# A nanobody against ketosteroid isomerase

How do you bind a surface that is both greasy and charged? This site on an actinomycete ketosteroid isomerase set proline, tyrosine and isoleucine beside glutamates and arginines. Covering nonpolar groups is generally favorable, but taking water away from a charge is costly unless the binder supplies a partner.

The target sequence: MIDNATRLIMGDNTDRVADLYAEPTYVLHPLQPDIPPLITHDDFRRHGAALLERMGRPDSHRAVDIVVHATIDPELVVTEFRYETTLNGVIMVTPCVWVTRVREGRVVEARDYNGEPRPSGPTPGTR

The starting nanobody: QVQLVESGGGSVQAGGSLRLSCAASGRTSSILVMAWFRQAPGKERENVAVILWDGGTTYYAESVKGRFTISRDNAKNTVYLQMNSLKPEDTAVYYCAAIAEVDSSGYSFRTEHYWGQGTQVTVSS

Modelled complex:
């Protein structure tokens, strides 16, 4: 379970969708209402491609500060992390909380709460 | 709990048509998604078509676009797969699947997946 949650975070590479998600699955983005539920592996591939285009091909995009919380339901995992996205020397940080249900090593449902990206490194008064 | 029963399978010549039905019973008011999958002998099960219960949005596998149509009967909790221009490579067991919410209280979101027993489709050349 923890390994699958870690693979989910580290595997936001679209080539690994079948390793991470069941088909069908039910993945929601409650803070981005324009994103429809993701059900099939092709949904994830189309979503990932559209997102990469919107971001303008960042130099890097990775999850950091990952904390995994097991719950009383053995299938349900809550993962806190931050995306760090670097484009043209600018670092943006997006706080995230994903609530995922894992069955047989794959995600069968999720709510991905991706927050608002913000510039990294606010060190006010630093000169 | 949701129960799914497929029907309408059979044998047909290439170029022919079949219509599959999937009747849902039980806690059908909690259905979020219904879908058709198929599995040919020696192959992995693959998605054919999906319909979202809210709004009726549909999605299709590339191999069936333009030939197959998923639809629903709002009054009967039934989905259909109209299969036209059938090819021998469409030969498979076709499964109906549903995703349903098991707790609609809004307190804890949880879904379950349900599968029918499958119906055989055989397309001869």
């Amino acid at each position: 379970m923890i390994d699958n949650a870690t693979r989910l975070i580290m595997g936001d590479n679209t080539d690994r969708v079948a390793d991470l998600y069941a088909e069908p699955t039910y993945v929601l983005h409650p803070l981005q209402p324009d994103i429809p539920p993701l059900i099939t592996h092709d949904d994830f591939r189309r979503h990932g491609a559209a997102l990469l285009e919107r971001m303008g091909r960042p130099d890097s995009h990775r999850a950091v500060d990952i904390v995994v919380h097991a719950t009383i339901d053995p299938e349900l995992v809550v993962t806190e992390f931050r995306y760090e996205t670097t484009l043209n020397g600018v670092i943006m940080v997006t706080p995230c909380v994903w609530v995922t249900r894992v069955r047989e090593g794959r995600v069968v449902e999720a709510r991905d709460y991706n927050g608002e990206p913000r510039p990294s490194g606010p060190t006010p008064g630093t000169r | 709990q949701v129960q799914l029963v497929e029907s309408g399978g059979g044998s047909v010549q290439a170029g022919g048509s079949l219509r599959l039905s999937c009747a849902a019973s039980g806690r059908t008011s909690s259905i979020l998604v219904m879908a058709w999958f198929r599995q040919a002998p020696g192959k992995e099960r693959e998605n054919v078509a999906v319909i979202l219960w809210d709004g009726g949005t549909t999605y299709y596998a590339e191999s069936v676009k333009g030939r197959f149509t998923i639809s629903r009967d709002n009054a009967k909790n039934t989905v259909y797969l109209q299969m036209n221009s059938l090819k021998p490579e469409d030969t498979a067991v076709y499964y109906c699947a549903a995703i349903a919410e098991v707790d609609s209280s809004g307190y804890s979101f949880r879904t379950e997946h349900y599968w029918g027993q499958g119906t055989q489709v055989t397309v001869s050349s």

Every structure and outcome here came from computation, and no affinity was measured. Residues are numbered sequentially along each chain, without an antibody numbering scheme. Each variant was made from the best design so far, the parent sequence, and compared with it.

## CDR3 and the target's charged strands

Let's begin in the binder's CDR3 loop, with R110->G + T111->E. R110 had rested against target R101, near the like charges of that residue and R103, while T111 had hydrogen-bonded to target E109 through both backbone and side chain. My read of the prediction was a large loss in affinity.

The variant had no reliable placement on the target. Glutamate may have been repelled by E109, and glycine may have slackened the loop, but I couldn't separate the effects.

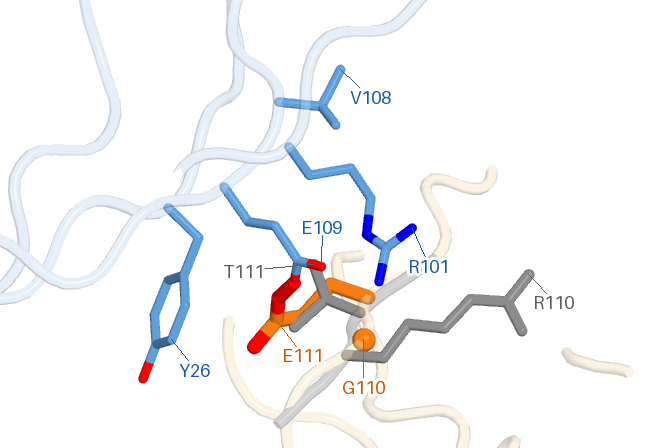
R110->G + T111->E is shown near target Y26, R101, V108 and E109, with old side chains gray, new ones orange and target residues blue. Dashes in these pictures mark polar contacts in a single prediction; the discussion ignores those that don't recur across predictions.

V50->F + F109->A paired a CDR2 mutation with one in CDR3. Binder V50 had touched target I39, and binder F109 had lain against target Y26, L28, E109 and R111. Predicted binding afterward was far weaker.

No convincing complex emerged. Crowding at position 50 and the missing ring at 109 were both plausible causes.

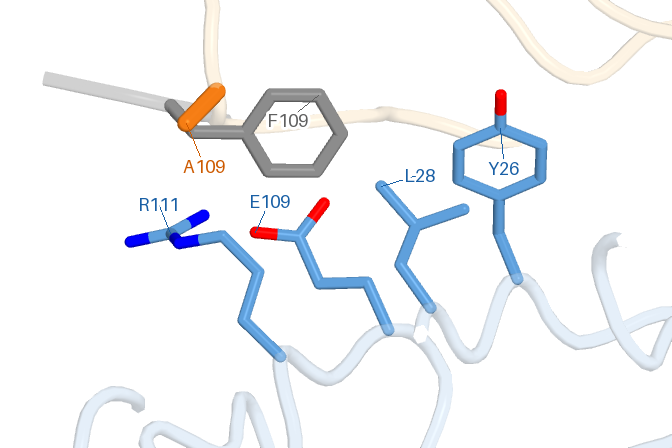
F109->A is overlaid on the parent's pose, beside target Y26, L28, E109 and R111.

H113->T replaced a CDR3 histidine that had leaned on target V108 and hydrogen-bonded to its backbone. Following this mutation, the nanobody was predicted to bind more strongly, and the variant became the parent sequence.

T113 settled against target P24 instead, while binder F109 lost its contact with Y26. I inferred that a compact side chain beside the proline suited this spot better. Notice that a hydrogen bond was given up along the way: such bonds compete with water, and their net value can be small.

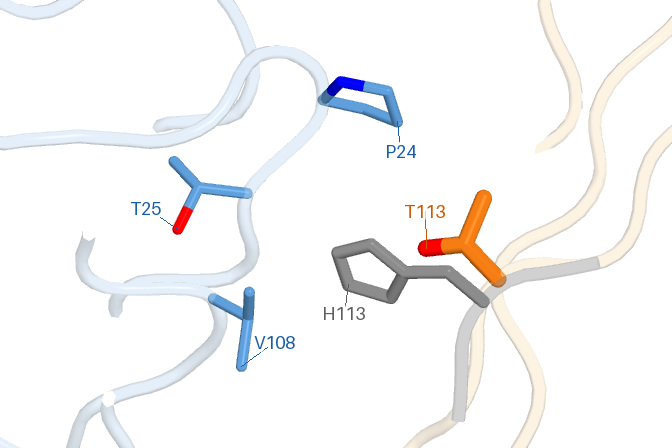
H113->T appears with target P24, T25 and V108.

Next came Y59->W + R110->Y. In CDR2, Y59 had only grazed target P36, D43 and R46, while binder R110 had lain along target R101. As modeled, the pair appeared to impair binding severely.

The binder's position became uncertain. Either new ring could have been awkward to fit beside these charged residues.

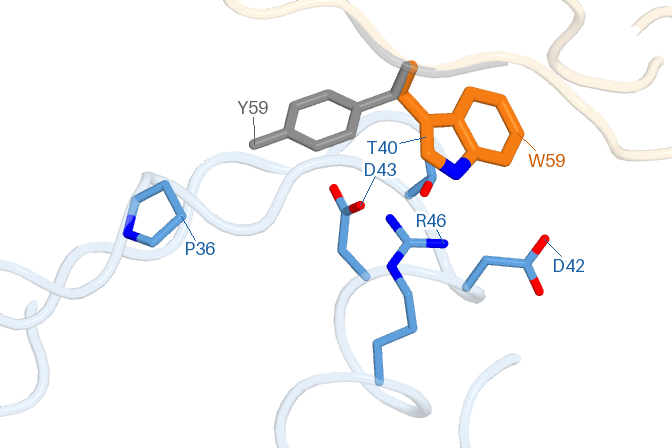
Y59->W is superimposed on the parent's pose near target P36, T40, D42, D43 and R46.

R110->A changed that arginine alone, removing both its positive charge near target R101 and R103 and the long chain that touched R101. The variant's computed grip on the target loosened sharply.

Alanine merely brushed target R101 and E109, the nanobody shifted, and binder V50 came away from I39. So relieving an apparent repulsion wasn't enough. Arginine also has a stretch of hydrocarbon, and its packing may have outweighed the cost of the charge.

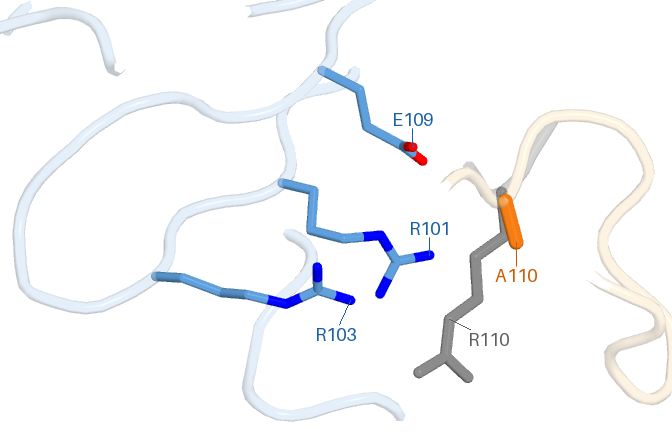
R110->A is shown with target R101, R103 and E109.

## The nonpolar patch and its charged border

V50->M + F109->M put methionines at binder positions that, in this parent sequence, had touched target I39 and R111, respectively. My guess from the modeling was that they weakened binding greatly.

There was no trustworthy arrangement to inspect. Both positions stayed nonpolar, so perhaps shape or rigidity mattered at one or both.

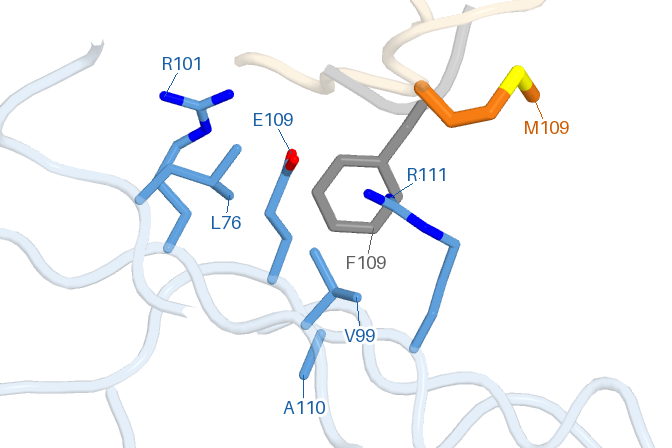
F109->M is drawn among target L76, V99, R101, E109, A110 and R111.

Now consider Y59->N + I99->M. Binder Y59 had skimmed target P36, D43 and R46, whereas I99, at the start of CDR3, had nestled against P24 and Y26. I read the calculation as a probable steep drop in affinity.

The complex was left poorly defined. Flexible methionine may have fitted those rings less well than branched isoleucine, although the mutation at 59 could also have contributed.

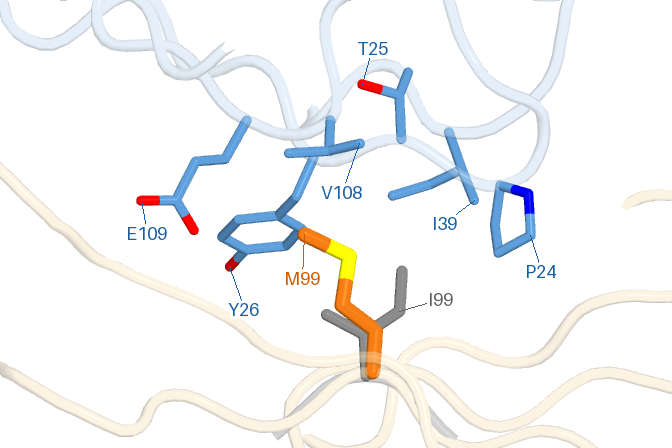
I99->M is laid onto the parent's pose with target P24, T25, Y26, I39, V108 and E109.

R110->E + T111->S reversed the charge of the binder residue lying against target R101 and trimmed the threonine bonded to target E109. Expected binding after these mutations was about the same, and the parent sequence stayed.

E110 still touched R101 and formed a salt bridge with target R103, but it also approached the target's acidic D73 and E75. S111 preserved the hydrogen bonding. One repulsion had perhaps been traded for another. Set beside glycine, alanine and tyrosine, this suggested that a long, flexible side chain at 110 mattered more than the sign of its charge.

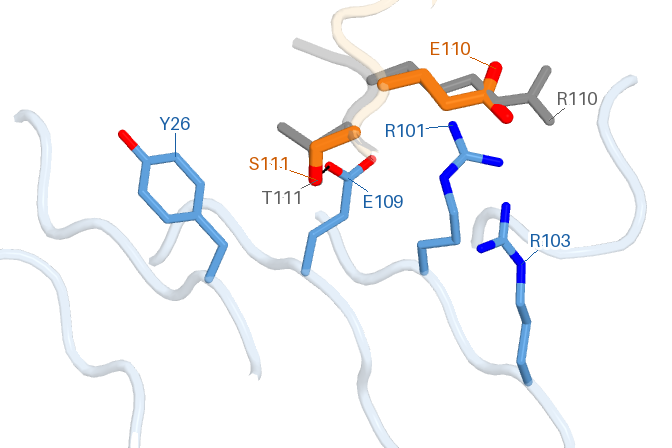
R110->E + T111->S appears beside target Y26, R101, R103 and E109.

L52->H + F109->Q made two binder positions more polar. L52, in CDR2, had contacted target I39, and F109 had rested on target R111. Following these mutations, the modeled nanobody bound more strongly, and both were carried forward.

H52 reached target P37 as well as I39, and Q109 made a backbone hydrogen bond to R111, though binder V50 lost touch with I39. The histidine's wider coverage or a polar residue in charged surroundings might have helped, but neither was tested alone.

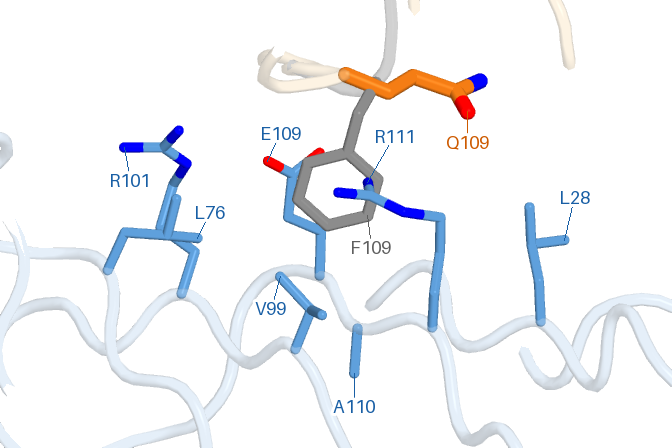
F109->Q is shown among target L28, L76, V99, R101, E109, A110 and R111.

## Around the target's P24 and Y26

By now binder I99 touched target P24, Y26 and I39, and binder T113 also met P24. The mutations modeled here were I99->N + T113->M, and they appeared to damage binding badly.

No dependable docking remained. Asparagine would have brought an amide into a nonpolar contact, and methionine may have been too long for the space beside the proline.

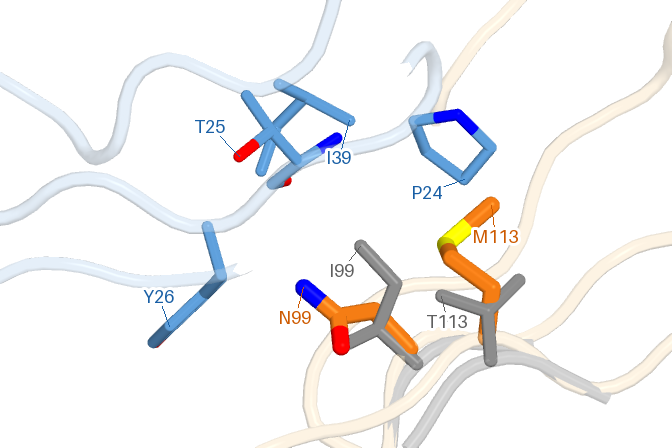
I99->N + T113->M is overlaid on the parent's pose at target P24, T25, Y26 and I39.

L32->P + I99->A altered the same isoleucine along with a CDR1 leucine that had pressed on target Y26. This variant's predicted grip was much looser.

Its orientation on the target was unresolved. Alanine probably left the patch poorly covered, while proline could have distorted CDR1.

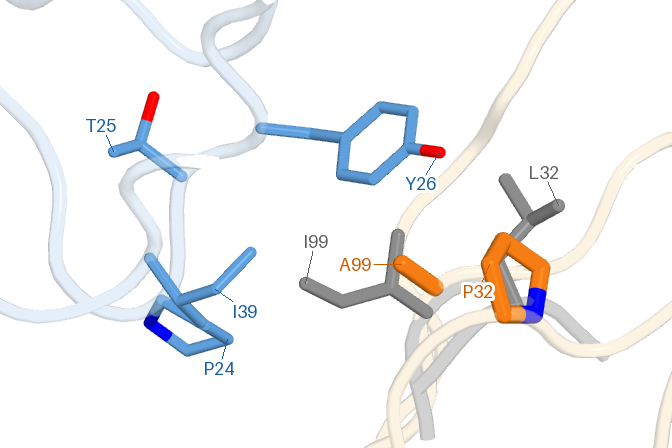
L32->P + I99->A is drawn with target P24, T25, Y26 and I39.

In I99->T + E112->M, the isoleucine over P24, Y26 and I39 changed together with the binder glutamate that had formed a salt bridge to target R103. Going by the prediction, I guessed that this weakened binding drastically.

Again, no clear binding mode emerged. Threonine is branched but smaller and more polar than isoleucine, and methionine cannot make a salt bridge, so either could have been responsible.

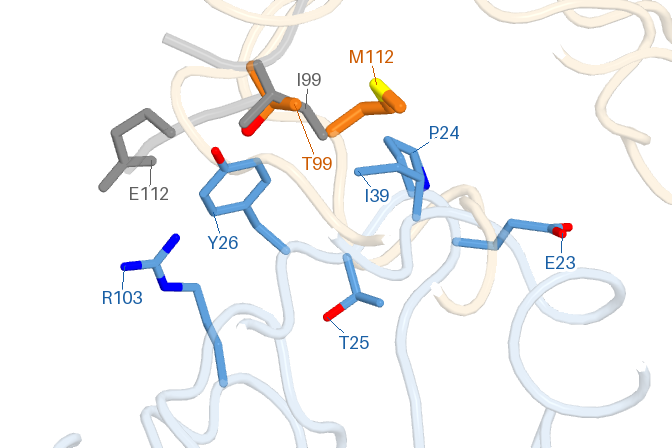
I99->T + E112->M is placed on the parent's pose near target E23, P24, T25, Y26, I39 and R103.

## The rim of the interface

Y59->T + G106->S took us outward. Binder Y59 had made only glancing contact with target D43 and R46, and G106, in CDR3, had no consistent partner. My read of the model was a probable gain in affinity, and this variant became the parent sequence.

T59 still just grazed the same residues, and S106 found no lasting contact. The contacts didn't explain the gain.

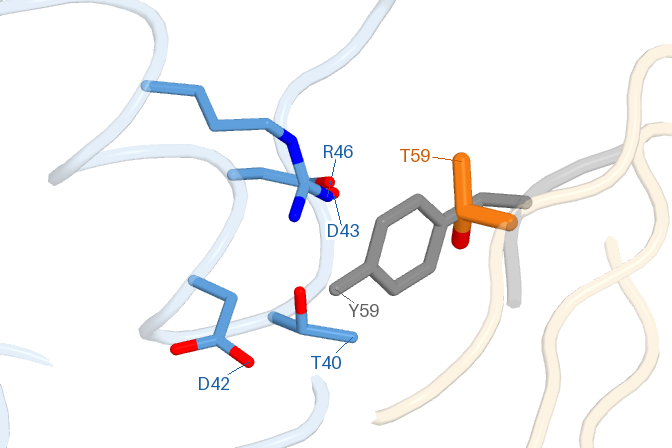
Y59->T appears with target T40, D42, D43 and R46.

Y107->N changed a CDR3 residue that had no regular contact with the target. Computed binding afterward was essentially unchanged, and the mutation wasn't kept.

Asparagine found no partner either, which probably explained the tolerance.

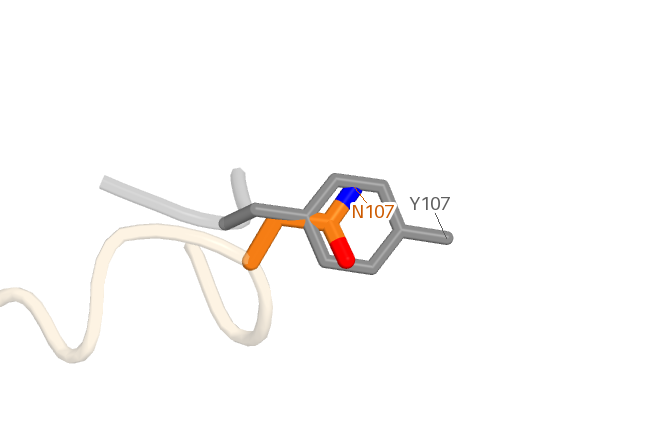
Y107->N is shown with no target residue near enough to draw.

D54->E + T57->S made conservative changes at CDR2 positions that had also lacked persistent target contacts. Following them, the nanobody was expected to bind about as strongly as before, so the parent sequence stood.

Neither new residue engaged the target. Binder R110 came near the like charge of target R111, apparently at little cost.

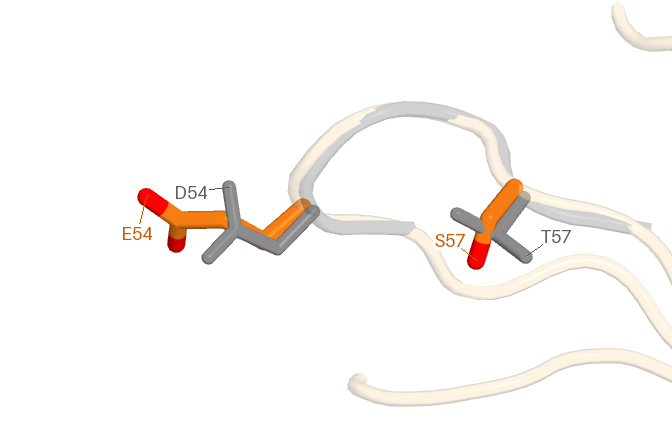
D54->E + T57->S is shown without target residues, as none lay close enough.

## The interface as a whole

The best design carried L52->H + Y59->T + G106->S + F109->Q + H113->T. It was predicted to bind far better than the starting nanobody, with a confidently modeled interface.

Its sequence: QVQLVESGGGSVQAGGSLRLSCAASGRTSSILVMAWFRQAPGKERENVAVIHWDGGTTTYAESVKGRFTISRDNAKNTVYLQMNSLKPEDTAVYYCAAIAEVDSSSYSQRTETYWGQGTQVTVSS

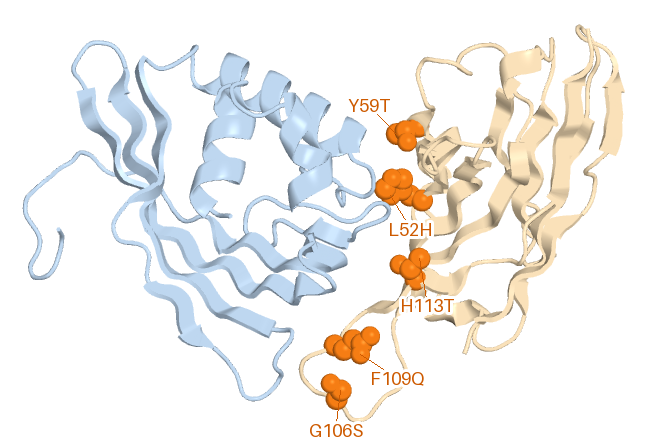
The whole final complex has the target in pale blue, the binder in pale orange and side chains that differ from the start as orange spheres.

So what did this target want? The predictions favored close, largely nonpolar coverage of its P24, Y26 and I39. Binder I99 spanned that patch, with L32 and V33 on Y26, and F37, W115 and a compact T113 on P24. Binder H52 covered target P37 and I39, and N47 met target T40.

On the charged side, they favored a small hydroxyl residue at binder position 111 for target E109, and a glutamate at 112 for target R103, although neither was changed alone. Glutamine at 109, introduced with H52, and a long, flexible residue at 110 also fared well, though neither was among the final model's main contacts. T59 and S106 were favored as a pair, for no evident reason.

The predictions argued against cutting R110 down to alanine just to remove a charge. They also disfavored every variant that replaced I99, always alongside another mutation, so I would keep a branched, nonpolar side chain there.